# Fitting a helical minibinder to a YlxP-like protein

The starting design was a 93-residue minibinder that laid its third helix across the strands of a YlxP-like protein from Acidobacteriaceae, with its fourth helix reaching the target's C-terminal end. All the structures and binding effects described here were computed, and none was measured.

Target sequence: MPIATLTLELAIEHAQSLKDRRQVVRSLKDKLRHGFNISVAELDEAVVWNRATLGIAAISGSPAYLAGQLREVEEAARRLAAGLGAEIVDSFLESDVVLDALDAEPDAQTE

Starting binder: MSFEERAREILRELLVEAGEFDPEEAERFVREGLPLMSEEQRLYFLKRAGFEARRAYSRQGRPPDADLLRKLAEGEALQAELVARIRARRAAQ

Folding the sequences together gives this model.
Amino acid sequence: MPIATLTLELAIEHAQSLKDRRQVVRSLKDKLRHGFNISVAELDEAVVWNRATLGIAAISGSPAYLAGQLREVEEAARRLAAGLGAEIVDSFLESDVVLDALDAEPDAQTE
Amino acid sequence: MSFEERAREILRELLVEAGEFDPEEAERFVREGLPLMSEEQRLYFLKRAGFEARRAYSRQGRPPDADLLRKLAEGEALQAELVARIRARRAAQ
């Protein structure tokens, strides 16, 4: 059963309270769940107001679909976070089929 | 110091910084586990250890100190060297 996970580290530099942080995190989670067939959860307790960790999981019978879906999810998360005044500052993708994007593309220089 | 020795030492340090291993567990992992791994598996663990070390520090609410920044930078350099080695190996096949 192909499963993949994506961990996102979110910076919310404008947050001045746990309430500000919670509003951004909830909005991002809701938008991602609306746009994709995924599970999204906040990982770890809030230690500081301006950081959050989101965990994302996806399952499909198609390994190729998972690879494309999670790349799209990360791109969407970056755009949605920016619209909320936040930033994705780190990410980690884990899957048997998308373990290393290195395998998906030869070392071709386009610039 | 050889590429292999540098990679082992930096991975050990990052595993401790990530907070999932005490120093003895990290030493055991790199001494006994790493030699059994492919280059791709080693790259995976370097990437993961770096990510988790950065995340552990971010959650403390403090900027990383110079020592952590050095370890992370060396980890990034070793990842780039591993990628080049993997690509060269695959191109030769």
């Amino acid at each position: 059963m192909p499963i993949a996970t994506l961990t996102l580290e979110l910076a919310i530099e404008h947050a001045q309270s746990l309430k500000d942080r919670r509003q951004v995190v909830r909005s991002l989670k809701d938008k991602l769940r609306h746009g994709f067939n995924i599970s999204v959860a906040e990982l770890d307790e809030a230690v500081v107001w301006n950081r959050a960790t989101l965990g994302i999981a996806a399952i499909s019978g198609s390994p190729a679909y998972l690879a494309g879906q999670l790349r799209e999810v990360e791109e969407a998360a970056r755009r949605l976070a920016a619209g909320l005044g936040a930033e994705i500052v780190d990410s980690f993708l884990e899957s048997d089929v998308v373990l290393d994007a290195l395998d998906a593309e030869p070392d071709a220089q386009t610039e | 110091m050889s590429f292999e020795e540098r990679a082992r030492e930096i991975l050990r340090e990052l595993l401790v910084e990530a907070g999932e291993f005490d120093p003895e567990e990290a030493e055991r992992f790199v001494r006994e586990g790493l030699p059994l791994m492919s280059e791709e598996q080693r790259l995976y663990f370097l990437k993961r250890a770096g990510f988790e070390a950065r995340r552990a520090y971010s959650r403390q609410g403090r900027p990383p100190d110079a020592d952590l920044l050095r370890k992370l930078a060396e980890g990034e350099a070793l990842q780039a060297e591993l990628v080049a080695r993997i690509r060269a190996r695959r191109a030769a096949q």

Along the third helix, the binder's Tyr44, Arg48 and Phe51 all leaned on the target's Phe92. Farther on, its Arg54 paired with the target's Asp90, Arg55 with Glu9 and Asp44, and Arg59 with Asp44. Each new design was built from the best so far, the working design, and compared with it.

## The third helix against the strands

The first swap was F51M. The binder's Phe51 lay across the target's Thr7, Glu9, Asp90, Ser91 and Phe92. Predicted affinity for the F51M variant went down, and the binder could no longer be placed reliably. Methionine is hydrophobic, but its flexible chain probably covers this patch less well than a flat ring. The starting design stayed in place.

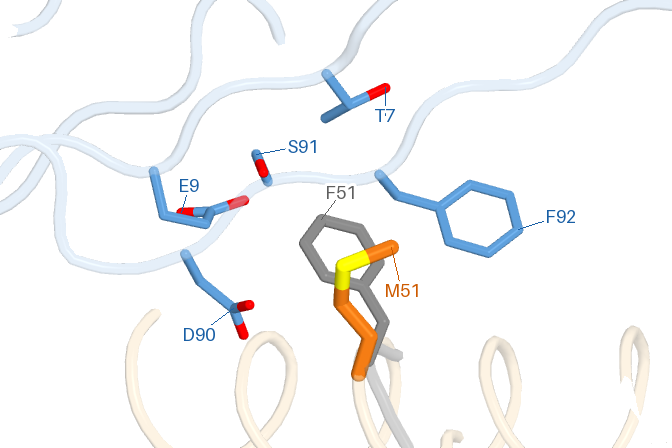
F51M overlaid on the earlier pose, with the old side chain gray, the new one orange and the target's Thr7, Glu9, Asp90, Ser91 and Phe92 blue. Each close-up shows one of several predicted models, with close polar atoms joined by dashes; the description keeps to bonds found in a majority of the models.

Next came Y44W/R48E/R54Y. The binder's Tyr44 touched the target's Phe92 and Leu99 and hydrogen-bonded to Glu94, while Arg48 rested on Phe92 and Arg54 paired with Asp90. Modelled binding by this variant trailed that of the working design, with no convincing pose, and it was dropped. Losing two positive charges and adding a negative one may suit this acidic surface poorly, though the tryptophan could also have contributed.

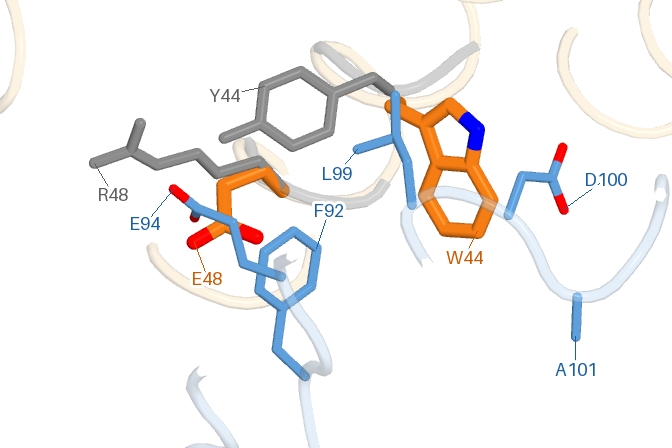
Y44W and R48E on the earlier pose, near the target's Phe92, Glu94 and Leu99.

## The end of the third helix and its loop

In R59Q/G61N, the binder's Arg59 had been salt-bridged to the target's Asp44, and Gly61, in the following loop, had only grazed the target's Val48. The pair seemed to enhance predicted affinity and became the working design.

Gln59 hydrogen-bonded to the target's Glu9 and Thr53 while still touching Asp44, and Asn61 brushed Val48, Asn50 and Arg51. The whole pose shifted, bringing the binder's Leu43 and Ile86 onto the target's Leu102 and breaking Arg55's salt bridge to Asp44. New hydrogen bonds and hydrophobic packing may have outweighed the two lost bridges, but neither swap can be credited alone.

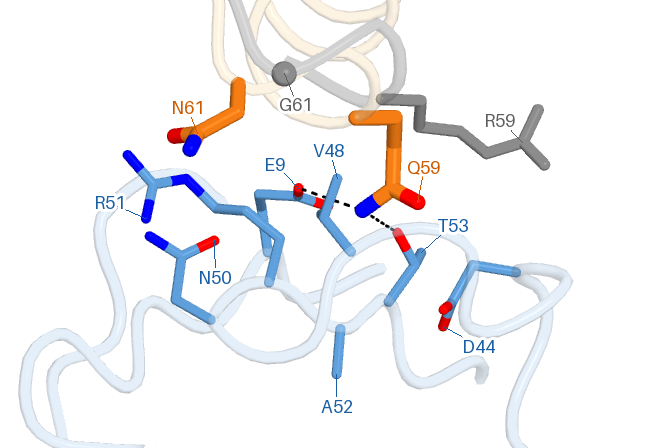
R59Q and G61N beside the target's Glu9, Asp44, Val48, Asn50, Arg51 and Thr53.

R55T/N61D changed the same region. The binder's Arg55 now lay against the target's Glu9 and hydrogen-bonded to Thr53, while Asn61 made only its light loop contacts. As far as computed binding went, the combination was strongly detrimental and was discarded. No dependable pose emerged. Threonine is probably too short to reach arginine's partners, and the aspartate added negative charge near an acidic face.

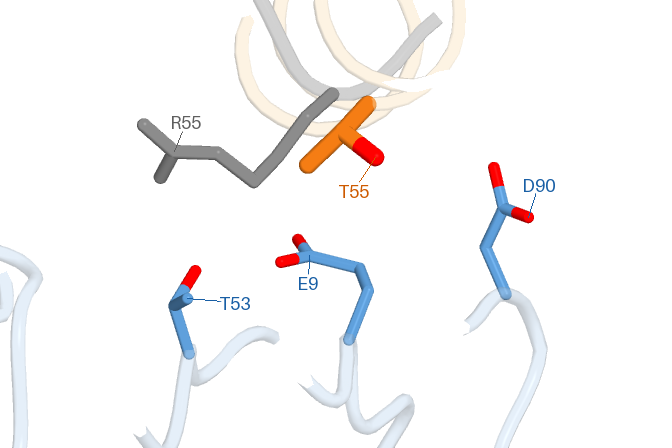
R55T set on the earlier pose, with the target's Glu9, Thr53 and Asp90.

## The strand face and the fourth helix

F51R/R90L replaced the binder's Phe51, now on the target's Thr7, Asp90, Ser91 and Phe92, and the fourth helix's Arg90, which paired with the target's Asp103. Predicted binding went down sharply, leaving the binder's position uncertain. Even with an aspartate nearby, arginine may be a poor substitute for the ring, and leucine cannot form a salt bridge. Neither swap was kept.

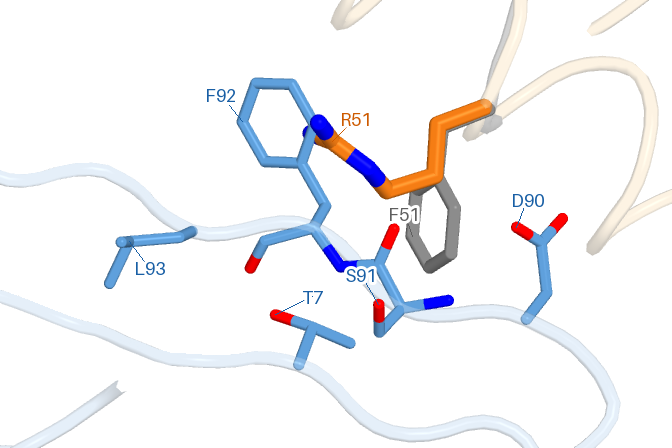
F51R superimposed on the earlier pose by the target's Thr7, Asp90, Ser91 and Phe92.

R48I/R54L/Q59V put hydrophobic side chains at three binder positions. Arg48 had touched the target's Phe92, Arg54 had paired with Asp90, and Gln59 had bonded to Glu9 and Thr53. With these swaps made, binding was expected to be far poorer, and the working design stood. The complex had no trustworthy arrangement, plausibly because these shorter, nonpolar side chains offer nothing to the target's carboxylates and hydroxyls.

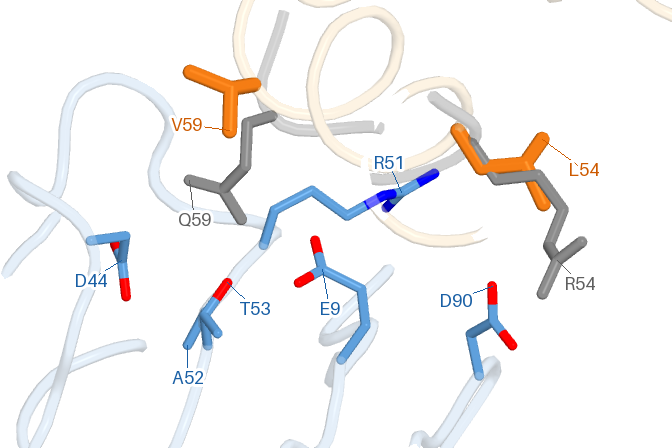
Q59V and R54L on the earlier pose, facing the target's Glu9, Asp44, Thr53 and Asp90.

F51H/Q59L/R90E altered three separate contacts: the binder's ring on the strands, its glutamine on the target's Glu9 and Thr53, and its arginine on Asp103. Predicted affinity fell steeply, no firm pose was found, and the design was set aside. Histidine is smaller and more polar than phenylalanine, leucine's side chain cannot hydrogen-bond, and glutamate would face another acid. Any of these could have mattered.

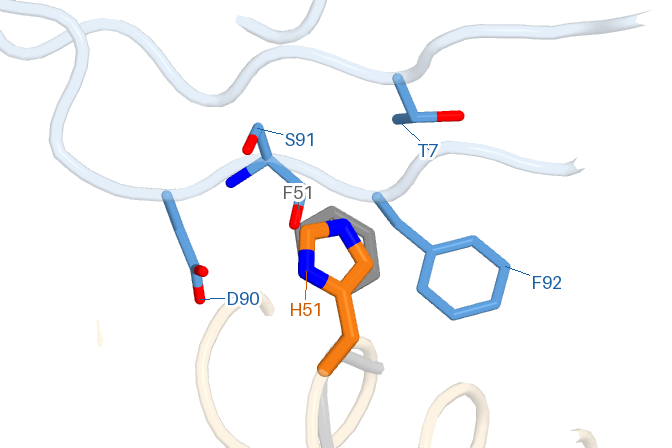
F51H overlaid on the earlier pose at the target's Thr7, Asp90, Ser91 and Phe92.

## Around the target's Phe92

E39D/Y44R/K47R reworked the start of the third helix. The binder's Glu39 had no lasting contact, Tyr44 sat among the target's Phe92, Glu94 and Leu99, and Lys47 just reached Phe92. Computed binding by this variant surpassed that of the working design, and all three swaps were carried forward.

Arg44 formed a salt bridge with the target's Glu94 and still lay against Leu99, while Arg47 settled onto Phe92. Asp39 remained uninvolved. Elsewhere, the binder's Asn61 gained a hydrogen bond to the target's Asn50, and Arg87 gained one to the backbone of Leu102. Arginine may suit this spot because it can both pack against nonpolar groups and pair with acids, although the swaps were not tested separately.

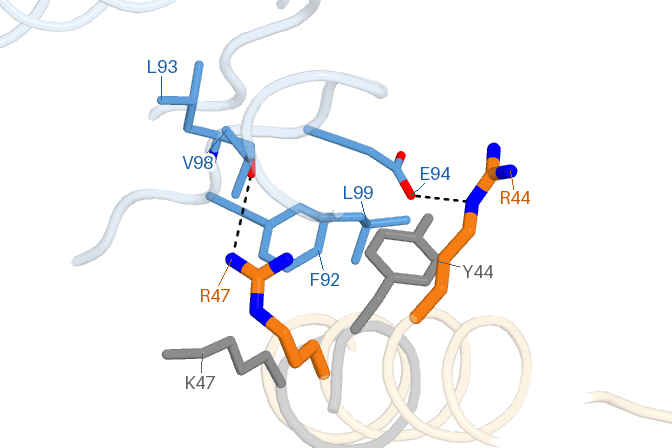
Y44R and K47R next to the target's Phe92, Leu93, Glu94 and Leu99.

G50P changed a binder glycine in the third helix that had no regular contact with the target. The swap appeared to raise predicted affinity, and it joined the working design. Pro50 made no steady contact either, so the contacts do not explain the gain. Proline usually disrupts helices, and any benefit here may have come from a change in backbone shape or stiffness.

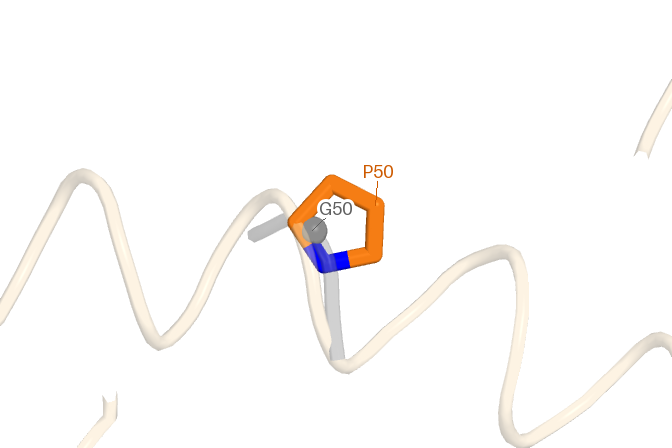
G50P in the binder, with no target residue close enough to be drawn.

R48Q/F51M replaced two binder residues that rested on the target's Phe92, with Arg48 by now also salt-bridged to Glu94. For modelled binding, the pair was very damaging and was not retained. The binder found no clear seat. Methionine at 51 had already been unfavorable alone, and a neutral glutamine at 48 may have compounded that by giving up the salt bridge.

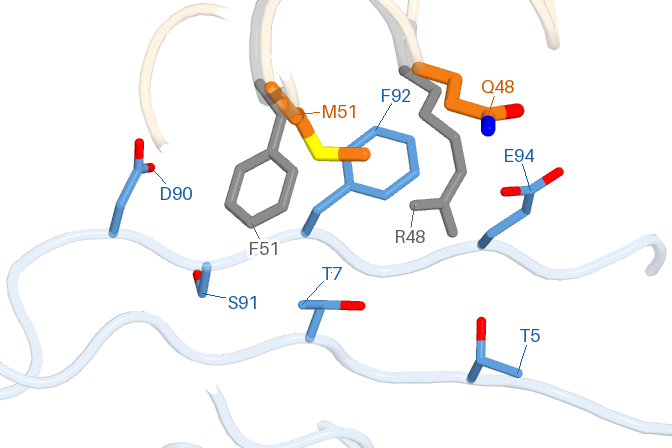
R48Q and F51M on the earlier pose, near the target's Thr7, Asp90, Phe92 and Glu94.

F51V was a single swap of the binder's ring over the target's Thr7, Asp90, Ser91 and Phe92. Predicted binding dropped a long way, with no reliable pose, so phenylalanine stayed. Valine is much smaller and less comfortable in a helix. Together with the methionine result, this suggested that being hydrophobic is not enough here.

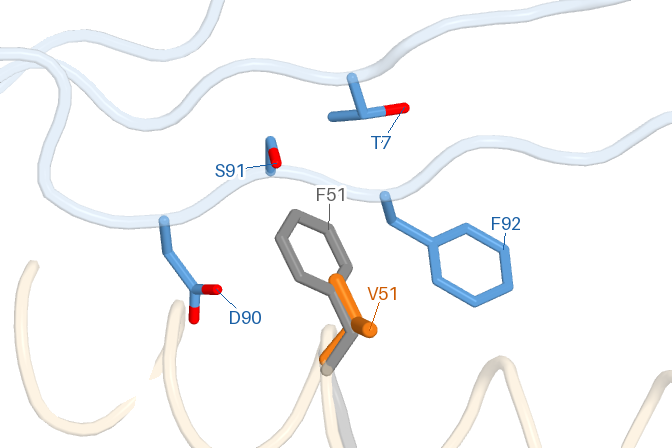
F51V placed on the earlier pose against the target's Thr7, Asp90, Ser91 and Phe92.

## The loop and the neighboring strands

N61D was then tried by itself, at the binder asparagine that hydrogen-bonded to the target's Asn50. With this swap, binding was predicted to be poorer, and Asn61 was retained. Asp61 kept the hydrogen bond and even added a salt bridge to the target's Arg51, so the contacts alone do not account for the loss. An exposed ion pair may simply be worth less than the cost of bringing negative charge toward this acidic target.

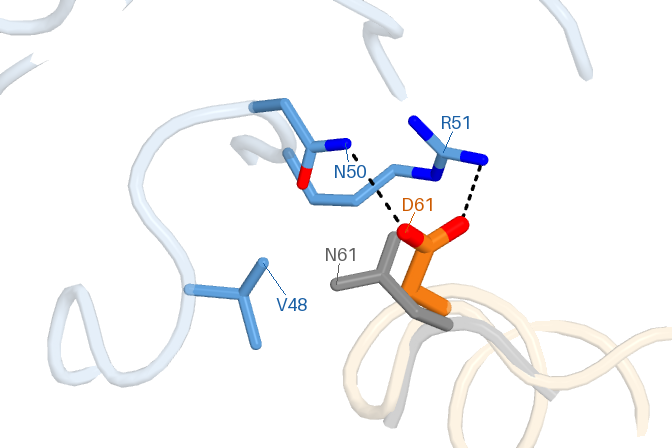
N61D alongside the target's Val48, Asn50 and Arg51.

F51N/R55S shortened two binder side chains one turn apart: the ring on the target's Phe92 patch and the arginine on Glu9 and Thr53. Predicted affinity for the variant went far down, and it was abandoned. Its placement was unresolved, probably because two small polar residues left much of the strand face uncovered.

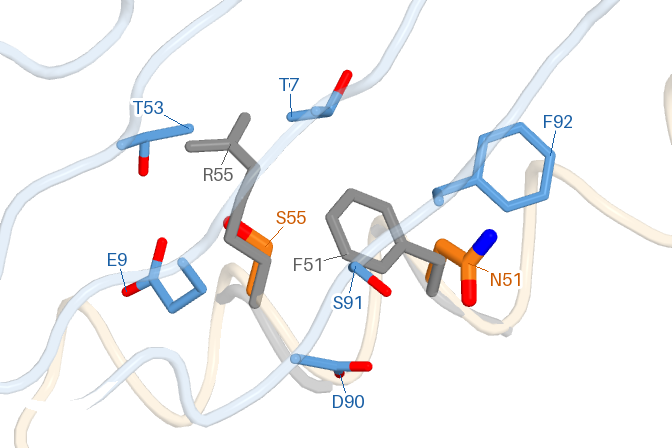
F51N and R55S over the earlier pose, with the target's Thr7, Glu9, Thr53, Asp90 and Phe92.

## Across the strands and the target's last helix

F51N/N61S/V83L changed the binder's Phe51 on the strands, Asn61 on the target's Asn50, and Val83, which packed against the target's Leu102. Modelled binding lagged far behind the working design, which was kept. No credible pose remained. Losing the ring could explain this, so the result says little about Ser61 or Leu83.

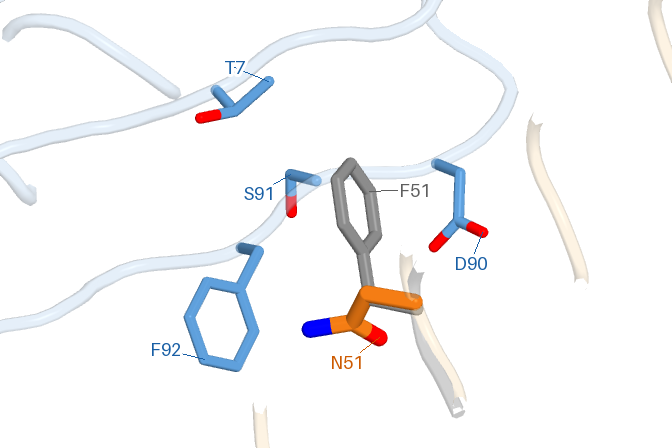
F51N on the earlier pose beside the target's Thr7, Asp90, Ser91 and Phe92.

In E40M/F51Q, the binder's Glu40 had only skimmed the target's Leu99, while Phe51 held its usual patch. The pair seemed to diminish computed affinity greatly and was rejected. The binder had no well-defined position. Glutamine's flexible, polar side chain is the likelier cause, though Met40 was never examined alone.

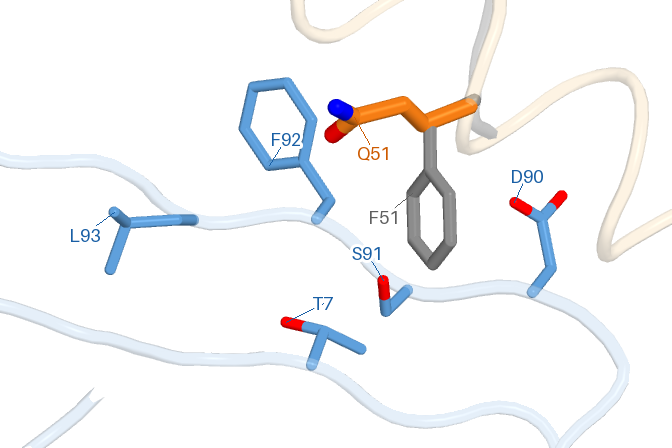
F51Q laid onto the earlier pose near the target's Thr7, Asp90, Ser91 and Phe92.

R54A/V83I/R90Y involved both contacting helices. The binder's Arg54 paired with the target's Asp90 and Val83 touched Leu102, while Arg90 now bonded to the backbone of Leu99 and lay against Asp103. In terms of predicted binding, the trio was highly unfavorable and was not adopted. The pose became uncertain. Removing two arginines from acidic surroundings may have been responsible, but isoleucine's extra bulk cannot be ruled out.

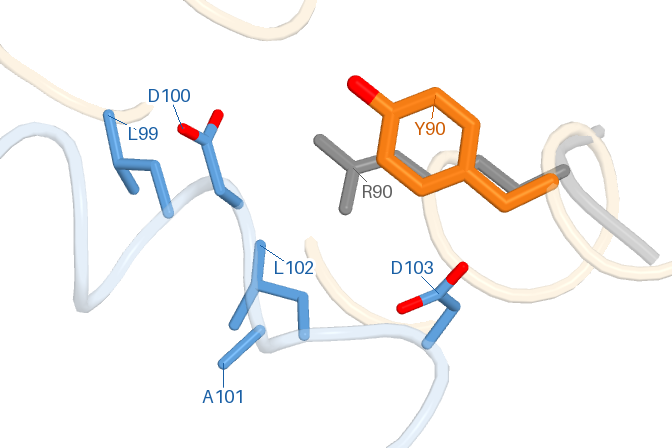
R90Y shown on the earlier pose by the target's Leu99, Asp100, Leu102 and Asp103.

F51S/Q59L swapped the binder's ring at the target's Phe92 patch and its glutamine at Glu9, Asp44 and Thr53. Expected binding went down markedly, again without a settled pose, and the working design was unchanged. The likely reason is that serine covers little surface and leucine cannot replace glutamine's hydrogen bonds.

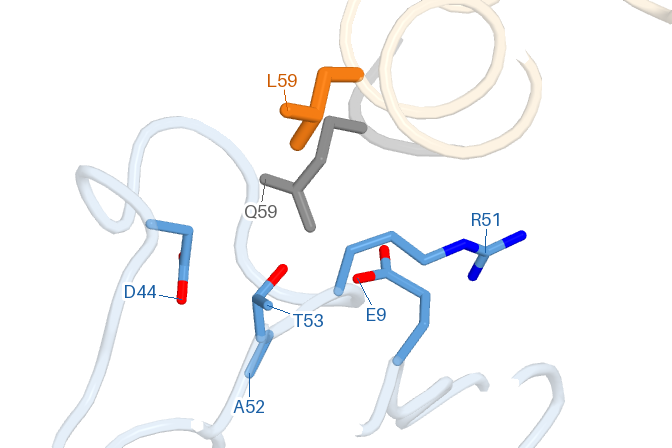
Q59L on the earlier pose among the target's Glu9, Asp44, Arg51 and Thr53.

## The whole interface

The best design overall carried E39D/Y44R/K47R/G50P/R59Q/G61N. It was predicted to bind far better than the starting design, with a confidently modelled interface.

Final binder: MSFEERAREILRELLVEAGEFDPEEAERFVREGLPLMSDEQRLRFLRRAPFEARRAYSQQNRPPDADLLRKLAEGEALQAELVARIRARRAAQ

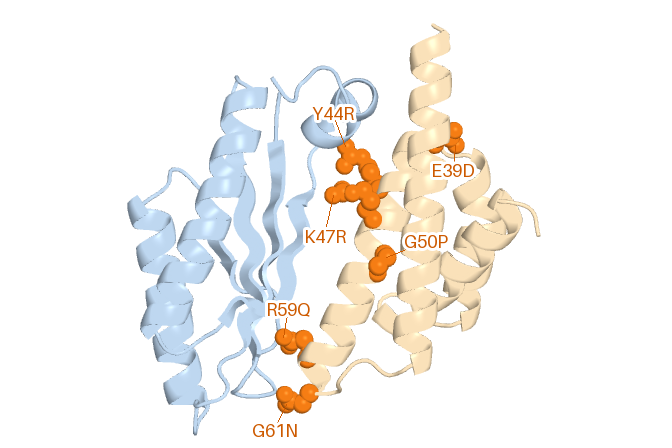
The final complex, with the target pale blue, the binder pale orange and the side chains that differ from the start as orange spheres.

The predictions favor phenylalanine at binder position 51, covering the target's Thr7, Asp90, Ser91 and Phe92. Every design that replaced it fared worse, including the single swaps to methionine and valine.

Around that ring, they favor long, positive side chains. In the final model, the binder's Arg44 paired with the target's Glu94 and Asp96, Arg48 with Glu94, and Arg54 with Asp90. Arg47 lay on Phe92 and bonded to the backbone of Leu93, while Arg55 reached Glu9 and Thr53. Toward the loop, neutral hydrogen-bonding residues were preferred: the binder's Ser58 met the target's Glu9 and Arg51, Gln59 met Glu9 and Thr53, and Asn61 met Asn50.

At the target's last helix, the favored design set the binder's Leu43 against Leu99 and its Val83 and Ile86 against Leu102, with Arg87 and Arg90 bonding to the target's backbone. Pro50 helped in the predictions without a steady contact, and may be particular to this scaffold.

The predictions argue against losing the ring at 51 or putting an acid at 61, even one that gains a salt bridge. Less directly, since those swaps came only in combinations, they also discourage replacing the binder's arginines at 48, 54, 55 and 90 or making position 59 hydrophobic.